# Shaping a nanobody against TodS

The target is the sensor histidine kinase TodS, from Gammaproteobacteria.

Target sequence: MTQAIKILAVDDDELILNYIKSTLSPNYQVITTPSAHQAFEMIIRFRPDLLITDIVMDELDGLALSSLVRVARGSSDIPIIVLSAHDNDEIRAELAENEINLFLQKPCRASELLESVKALIEG

Starting nanobody, numbered sequentially along the chain: QVQLVESGGGLVQAGGSLKVSCAASGRTKGLLLMAWFRQAPGKEREFVSGIDFRGRTYYADSVKGRFTISRDNTKNTVSLQMDSLKPEDTAVYYCAASRVFIPPKLTESDFKYWGQGTQVTVSS

Structure prediction before any mutation:
């Protein structure tokens, strides 16, 4: 039986979450949450194949979430996309330090998001 | 892991052409950026050309218009067609790859995987 590819998207903006879900759901099983704390619990429990996260969130930012993913047993290798409105040298250095695979600036086209996920998951 | 093997180097006269190729094997899923670097004797290794997962291409100013990078997805290969070669293009050419695409600076630090290099010699 073929197991569906699972993507977890974390962003405190529900419009962004809806956009990600509508874009990726035709091809993948997409789970969304506005809460970085819930996101870490979901990563441990559901073992998504890819994480999409925003940098700036109210409780735990996406870079902290990414760092936790990298040290957690069973999830340290999952690809991580950061989707953010901000792009500067400080952010780029922090992304590299936290072993992020791909940075996408908001807004991104649906085709760019789809191609990015495909490159990380399907090759 | 990923293994990168270059081929196609050799001796060519100035004004001539040469094609170098890089074959990737192993865990090639998730390679987002592939590139060519070169190192001439006594000099630092420098970026030559790159191609990303969306097929966007990048060139050092010194090779723009003369070199063309391409990717063959069916063979997991990246090639560099080098036309109008000059003696200053003489170098060891290295294939490099990365699982990371954060708008790159296209420096050595952006790449984790490296081939052993292939020699290109352009005689005057």
């Amino acid at each position: 039986m073929t197991q569906a590819i699972k993507i977890l998207a974390v962003d405190d903006d529900e419009l962004i979450l809806n956009y990600i879900k509508s874009t990726l759901s035709p091809n993948y099983q997409v789970i969304t949450t506005p809460s970085a704390h819930q996101a870490f619990e979901m990563i441990i429990r559901f073992r998504p194949d890819l994480l999409i996260t925003d940098i700036v969130m109210d409780e735990l930012d996406g870079l902290a979430l990414s760092s936790l993913v990298r040290v957690a047993r069973g999830s340290s290798d999952i690809p991580i996309i950061v989707l953010s409105a901000h792009d500067n040298d400080e952010i780029r250095a922090e992304l590299a330090e936290n072993e992020i695979n791909l940075f996408l600036q908001k807004p991104c086209r649906a085709s760019e998001l789809l191609e990015s996920v495909k490159a990380l998951i399907e090759g | 892991q990923v293994q990168l093997v270059e081929s196609g180097g050799g001796l060519v006269q100035a004004g001539g052409s040469l094609k170098v190729s890089c074959a990737a094997s192993g865990r090639t899923k998730g390679l987002l950026l592939m590139a060519w670097f070169r190192q001439a004797p006594g000099k630092e290794r420098e970026f030559v050309s790159g191609i990303d997962f969306r097929g966007r291409t990048y060139y050092a100013d010194s090779v723009k218009g003369r070199f063309t990078i391409s990717r063959d997805n069916t063979k997991n290969t990246v090639s560099l067609q080098m036309d109008s070669l000059k003696p200053e293009d003489t170098a060891v050419y290295y294939c490099a790859a990365s699982r990371v695409f954060i708008p790159p600076k296209l420096t050595e630090s952006d790449f984790k995987y490296w081939g052993q290099g292939t020699q290109v010699t352009v005689s005057s």

Every structure and binding change here is a computational prediction, not an observation.

## The helix face and the target's C-terminus

Round 1 gives the binder lysine in place of Arg54 and glutamine in place of Phe101. Arg54 forms salt bridges with target Glu112 and Glu115, while Phe101 rests on target Leu102 and pairs its backbone with target Asn101 and Phe103. Predicted association is disfavored relative to the starting design, our baseline. Lysine reaches only Glu112, and glutamine keeps only the Asn101 bond, so lost charge pairing and lost hydrophobic contact may both matter.

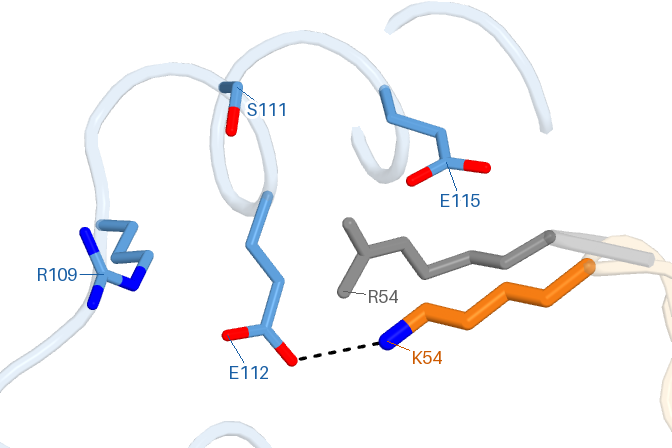
Lysine in place of Arg54 near target Glu112 and Glu115, with the old side chain gray, the new one orange and target residues blue. Only one of the repeated predictions is pictured each time, with dashes for its possible hydrogen bonds; a bond that most other predictions lack is treated as absent in the text.

Round 2 puts proline in place of Lys29 and arginine in place of Val100. Lys29 lies along target Ile121 to Gly123, hydrogen bonding to the Ile121 backbone; Val100 only grazes target Ile100 and Asn101. Our model suggests that the pair enhances recognition, making this the baseline. Proline touches just Glu122, but arginine bonds to the target backbone at Ala96 and Ile100. Its long reach plausibly helps, and proline may stiffen CDR1.

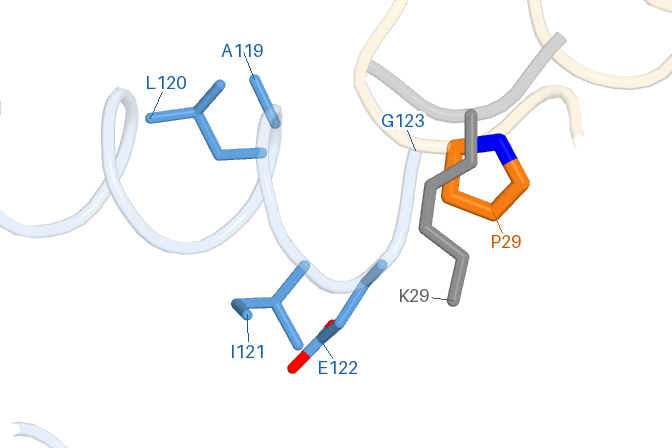
Proline in place of Lys29, beside target Ile121, Glu122 and Gly123.

Round 3 tries tyrosine in place of Phe53, which sits against target Leu102, Ser116 and Ala119, and leucine in place of Phe101, which covers target Leu102. With both in the sequence, predicted affinity is higher, and both carry forward. Tyrosine keeps the ring contacts, touches target Glu115 and hydrogen bonds to Ser116, while leucine preserves its predecessor's contacts. The added hydroxyl is an attractive explanation, though it is not tested alone.

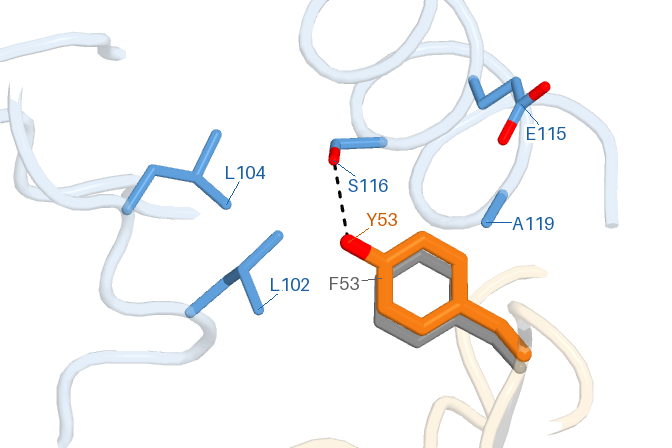
Tyrosine in place of Phe53, among target Leu102, Glu115, Ser116 and Ala119.

## Around the target's Leu102 and Leu120

Round 4 brings arginine in place of Leu32 and phenylalanine in place of Leu101. Both binder leucines touch target Leu102, and Leu32 also meets target Leu120. Modelled association is strongly disfavored, and no reliable binding pose emerges. Earlier baselines accommodate Phe101, so suspicion falls on placing a charge against a greasy patch.

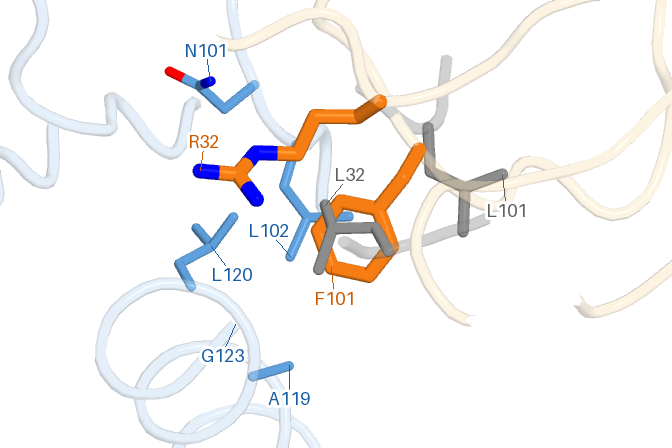
Arginine in place of Leu32 and phenylalanine in place of Leu101, near target Leu102 and Leu120.

Round 5 uses tryptophan in place of Leu32, on that same patch, and phenylalanine in place of Pro103, which touches target Phe103 and bonds through its backbone to target Arg92. The model suggests this greatly hinders recognition. It cannot place the binder with confidence; either large ring might crowd the interface.

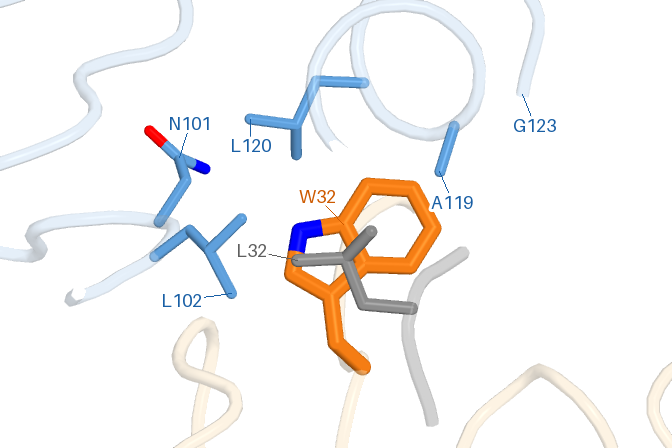
Tryptophan in place of Leu32, near target Leu102, Ala119 and Leu120.

Round 6 has lysine in place of Pro29, glycine in place of Leu101 and leucine in place of Ile102. Pro29 contacts target Glu122, Leu101 covers target Leu102, and Ile102 nestles among target Leu95, Ile100 and Leu102. Expected affinity is much lower, with no trustworthy pose. The starting design tolerates Lys29, which points toward CDR3, where glycine removes a hydrophobic side chain and may loosen the loop.

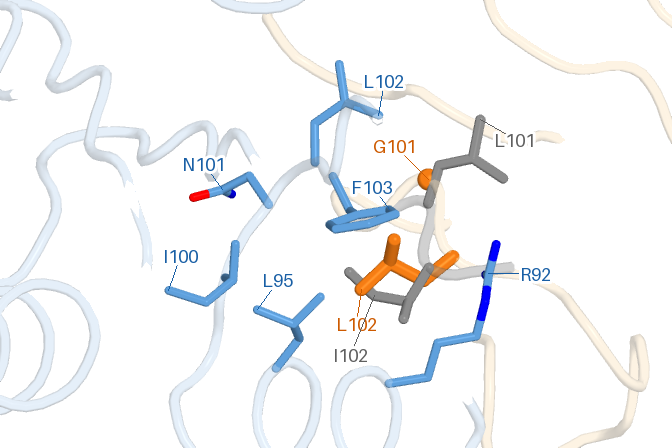
Glycine in place of Leu101 and leucine in place of Ile102, near target Leu95, Ile100 and Leu102.

Round 7 combines tyrosine in place of Leu32, lysine in place of Arg54 and asparagine in place of Arg99. The old residues engage, respectively, the target's leucine patch, its Glu112 and Glu115, and its Asn101. Predicted association falls far behind the baseline, and the pose is unresolved. A bulkier replacement for Leu32 again accompanies a large loss, but the blame cannot be divided.

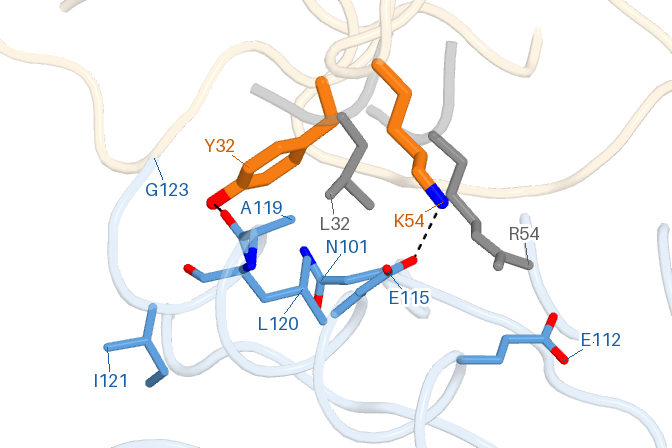
Tyrosine in place of Leu32 and lysine in place of Arg54, with target Glu112, Glu115 and Leu120.

## Where CDR1 and CDR2 meet the helix

Round 8 places leucine at both Pro29, which touches target Glu122, and Tyr53, which spans target Leu102, Glu115, Ser116 and Ala119. Our model suggests recognition suffers badly. Without a dependable pose the cause is uncertain, though leucine offers neither tyrosine's flat ring nor its hydroxyl.

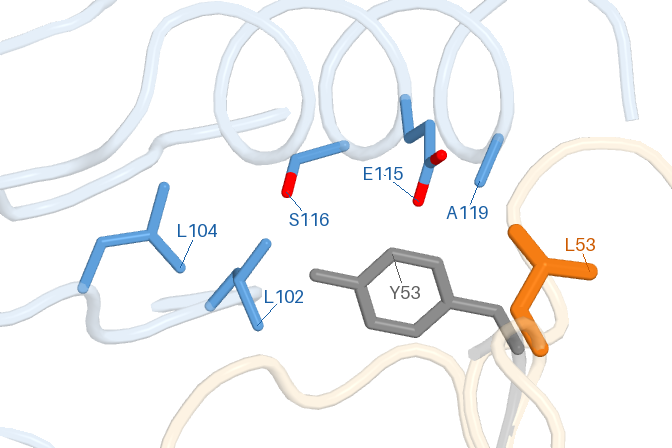
Leucine in place of Tyr53, laid onto the earlier design's pose near target Leu102, Ser116 and Ala119.

Round 9 tests glycine in place of Pro29, next to target Glu122, and serine in place of Arg54, the partner of target Glu112 and Glu115. Predicted affinity drops sharply. Glycine merely brushes the target's tail, and binder Arg100 loses its bond to target Ile100. Serine, short and uncharged, cannot make the salt bridges, probably a substantial part of the cost.

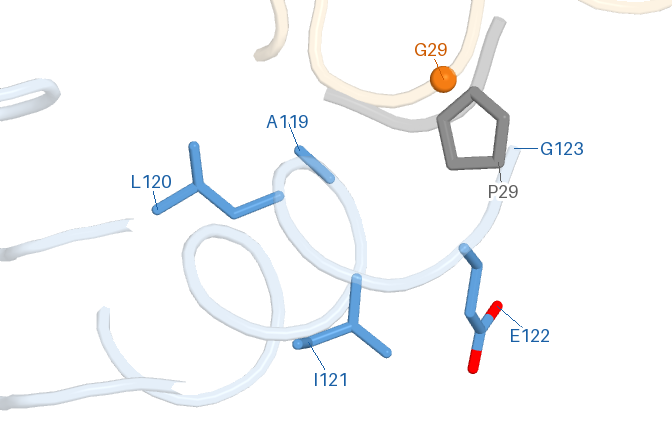
Glycine in place of Pro29, beside target Ala119, Glu122 and Gly123.

## CDR3 and the target's strand

Round 10 introduces lysine in place of Arg99, valine in place of Ile102 and isoleucine in place of Leu106. Arg99 bonds through its backbone to target Asn101, Ile102 touches target Leu95, Ile100 and Leu102, and Leu106 has no lasting contact. Computed association is favored, and this becomes the baseline.

Lysine keeps the backbone bond, isoleucine stays clear of the target, and valine adds target Phe103. Binder Leu101 gains backbone pairing with that Phe103, Pro103 reaches target Asp87, and Arg100 trades target Ala96 for Asn98. The smaller valine may let the loop settle closer, although the credit is not separable.

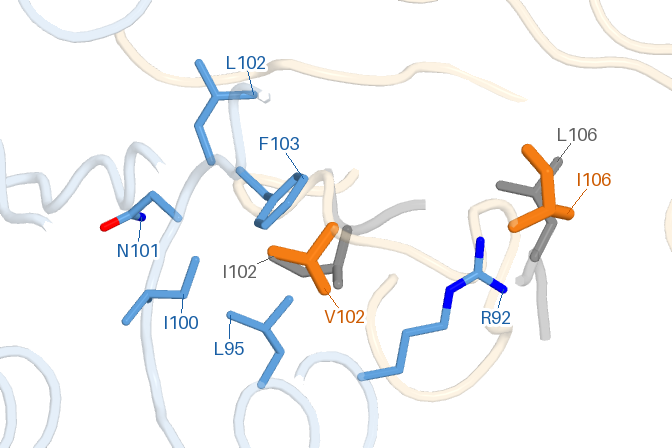
Valine in place of Ile102 and isoleucine in place of Leu106, with target Leu95, Ile100, Leu102 and Phe103.

## Across CDR2 and CDR3

Round 11 sets methionine in place of Tyr53, the hydrogen bond partner of target Ser116, and lysine in place of Pro104, which skims target Arg92. The model suggests recognition is greatly hindered. Lysine gains a salt bridge with target Asp87, but methionine retains only a touch on Ser116, and binder Arg100 loses its bonds to the target backbone. The new charge pair apparently cannot compensate.

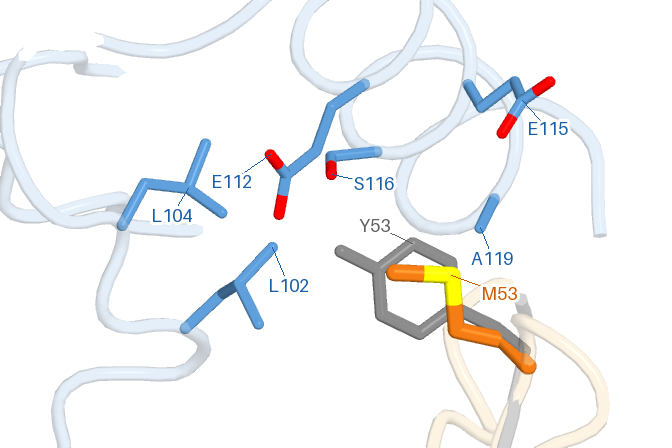
Methionine in place of Tyr53, near target Leu102, Ser116 and Ala119.

Round 12 takes arginine in place of Pro29, phenylalanine in place of Tyr53 and threonine in place of Asp110. Pro29 lies on target Glu122 and Gly123, Tyr53 bonds to target Ser116, and Asp110 makes no steady contact. Expected affinity is much lower. Arginine bonds to the target's Ile121 backbone, phenylalanine packs well but lacks the Ser116 bond, and binder Pro103 leaves target Asp87. These modest shifts do not fully explain so large a drop.

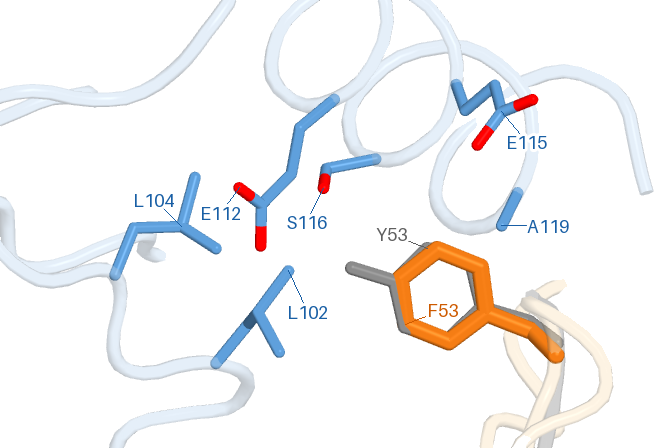
Phenylalanine in place of Tyr53, with target Leu102, Glu115, Ser116 and Ala119.

Round 13 puts threonine in place of Val102 and leucine in place of Pro103. Both old residues touch target Leu95 and Phe103, and proline also meets target Asp87 and Arg92. Modelled association is disfavored. Threonine gains a backbone bond to Arg92 but loses target Leu102 and Phe103, leucine hardly makes contact, and binder Arg100 loses its bonds to the target backbone. A polar group and the missing proline may together unseat the loop.

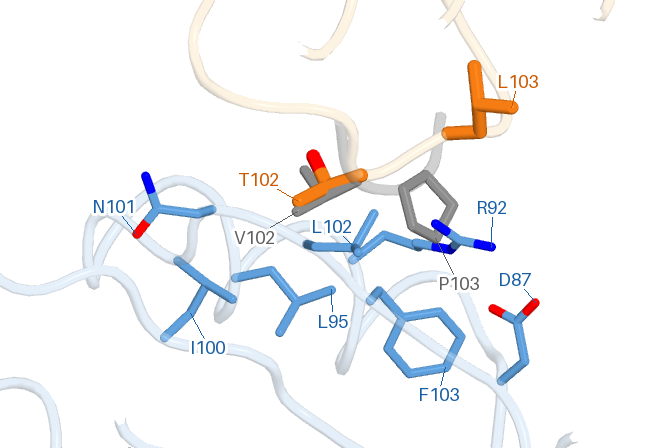
Threonine in place of Val102 and leucine in place of Pro103, near target Arg92, Leu95 and Phe103.

Round 14 carries phenylalanine in place of Tyr53, asparagine in place of Arg56 and serine in place of Arg100. Tyr53 bonds to target Ser116, Arg56 grazes target Glu112, and Arg100 bonds to the target backbone at Leu95, Asn98 and Ile100. Our model suggests this hinders recognition. The Ser116 bond disappears, asparagine has no steady partner, and serine reaches only Ile100. A thinner hydrogen bond network is the likely cost.

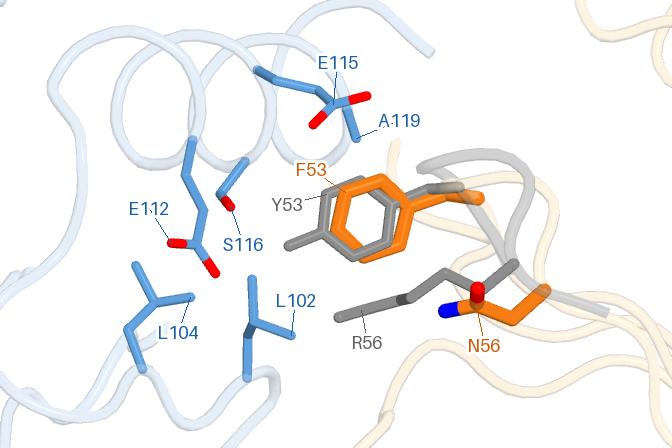
Phenylalanine in place of Tyr53 and asparagine in place of Arg56, near target Glu112 and Ser116.

## From the strand to the helix end

Round 15 tries valine in place of Pro29, at the target's tail, and phenylalanine in place of Leu101, on target Leu102. Predicted affinity is far lower, and no convincing pose appears. Phe101 fits earlier baselines, so either valine disturbs CDR1 or the ring suits the revised CDR3 less well.

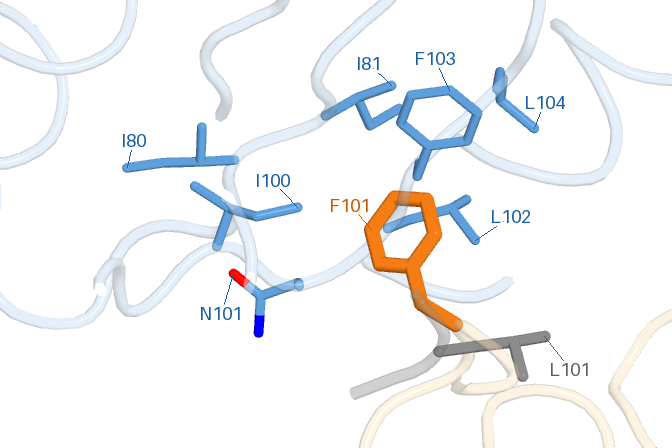
Phenylalanine in place of Leu101, laid onto the earlier design's pose near target Asn101, Leu102 and Phe103.

Round 16 swaps neighbors: arginine in place of Tyr53, which bonds to target Ser116, and tyrosine in place of Arg54, which pairs with target Glu112 and Glu115. Computed association is strongly disfavored. The new tyrosine takes over the Ser116 bond, but arginine turns toward target Gly123, leaving no salt bridges. Each chemistry seems to need its own position.

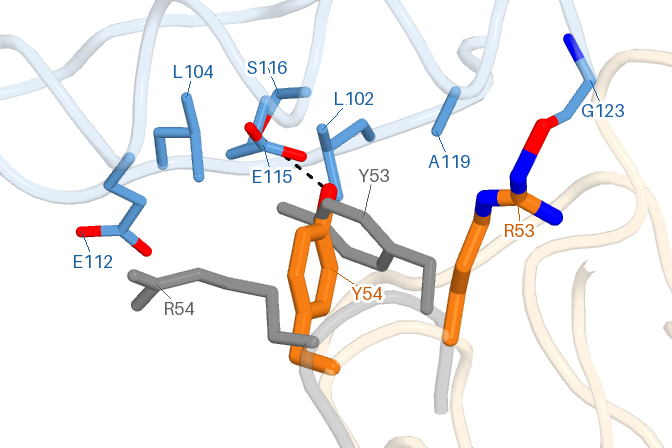
Arginine in place of Tyr53 and tyrosine in place of Arg54, with target Glu112, Glu115, Ser116 and Gly123.

Round 17 uses threonine in place of Gly30, whose backbone pairs with target Ala119, and tryptophan in place of Tyr53, which packs against that same alanine. The model suggests recognition is severely hindered and settles on no pose. Both substitutions add bulk where space may be short.

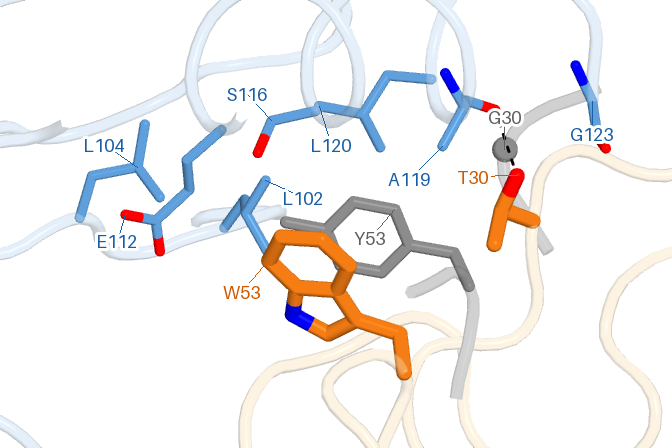
Threonine in place of Gly30 and tryptophan in place of Tyr53, near target Ser116 and Ala119.

Round 18 has phenylalanine in place of Gly30, the backbone partner of target Ala119, and leucine in place of Pro103, which touches target Asp87, Arg92, Leu95 and Phe103. Expected affinity falls steeply. Phenylalanine rests on target Ala119 and Gly123, but the backbone bond is gone and binder Pro29 loses its contacts. Leucine touches only target Arg92 and Ala96. Both loops appear to be pushed out of position.

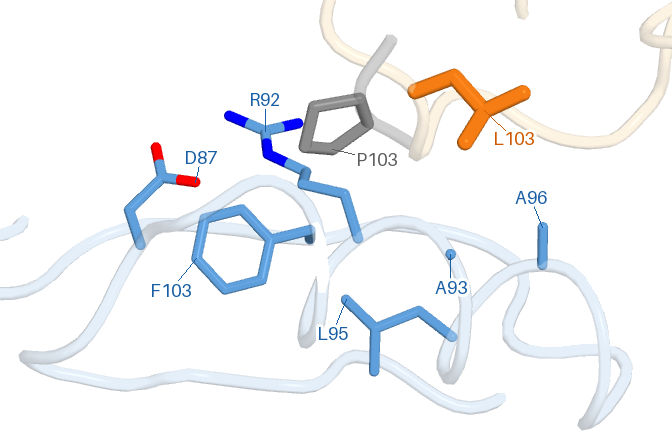
Leucine in place of Pro103, near target Arg92, Leu95, Ala96 and Phe103.

## What TodS wants from a binder

The best design comes from round 10, with a confidently modelled interface and predicted binding far better than at the start.

Final sequence: QVQLVESGGGLVQAGGSLKVSCAASGRTPGLLLMAWFRQAPGKEREFVSGIDYRGRTYYADSVKGRFTISRDNTKNTVSLQMDSLKPEDTAVYYCAASKRLVPPKITESDFKYWGQGTQVTVSS

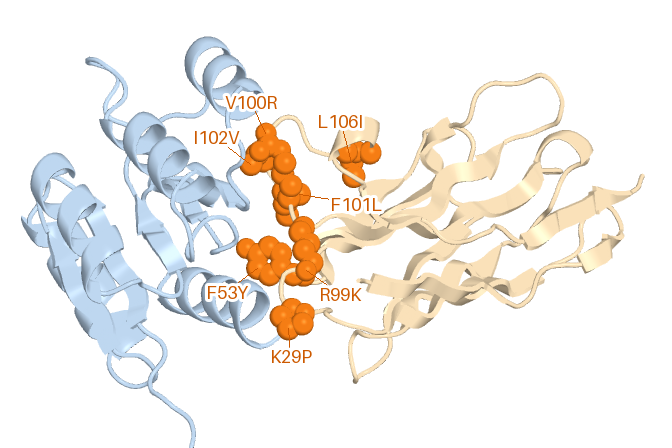
The final complex, with the target pale blue, the binder pale orange and side chains that differ from the start as orange spheres.

Because substitutions always come in groups, these preferences are inferences. In CDR3, the predictions favor backbone pairing with target Asn101 and Phe103, supported by compact hydrophobic residues: binder Leu101, Val102 and Pro103. A long hydrogen bond donor, binder Arg100, reaches the target backbone at Leu95, Asn98 and Ile100.

Along the target's C-terminal helix, they favor binder Tyr53 for its ring and its bond to target Ser116, and binder Arg54 for bridging target Glu112 and Glu115. In CDR1, they favor Pro29 at the target's tail, Gly30 close against target Ala119, and Leu32 on target Leu102 and Leu120.

They disfavor designs with added bulk at binder positions 30, 32 or 103, charge at 32, polar side chains at 101 or 102, or new contacts gained at the expense of the existing salt bridges and backbone bonds.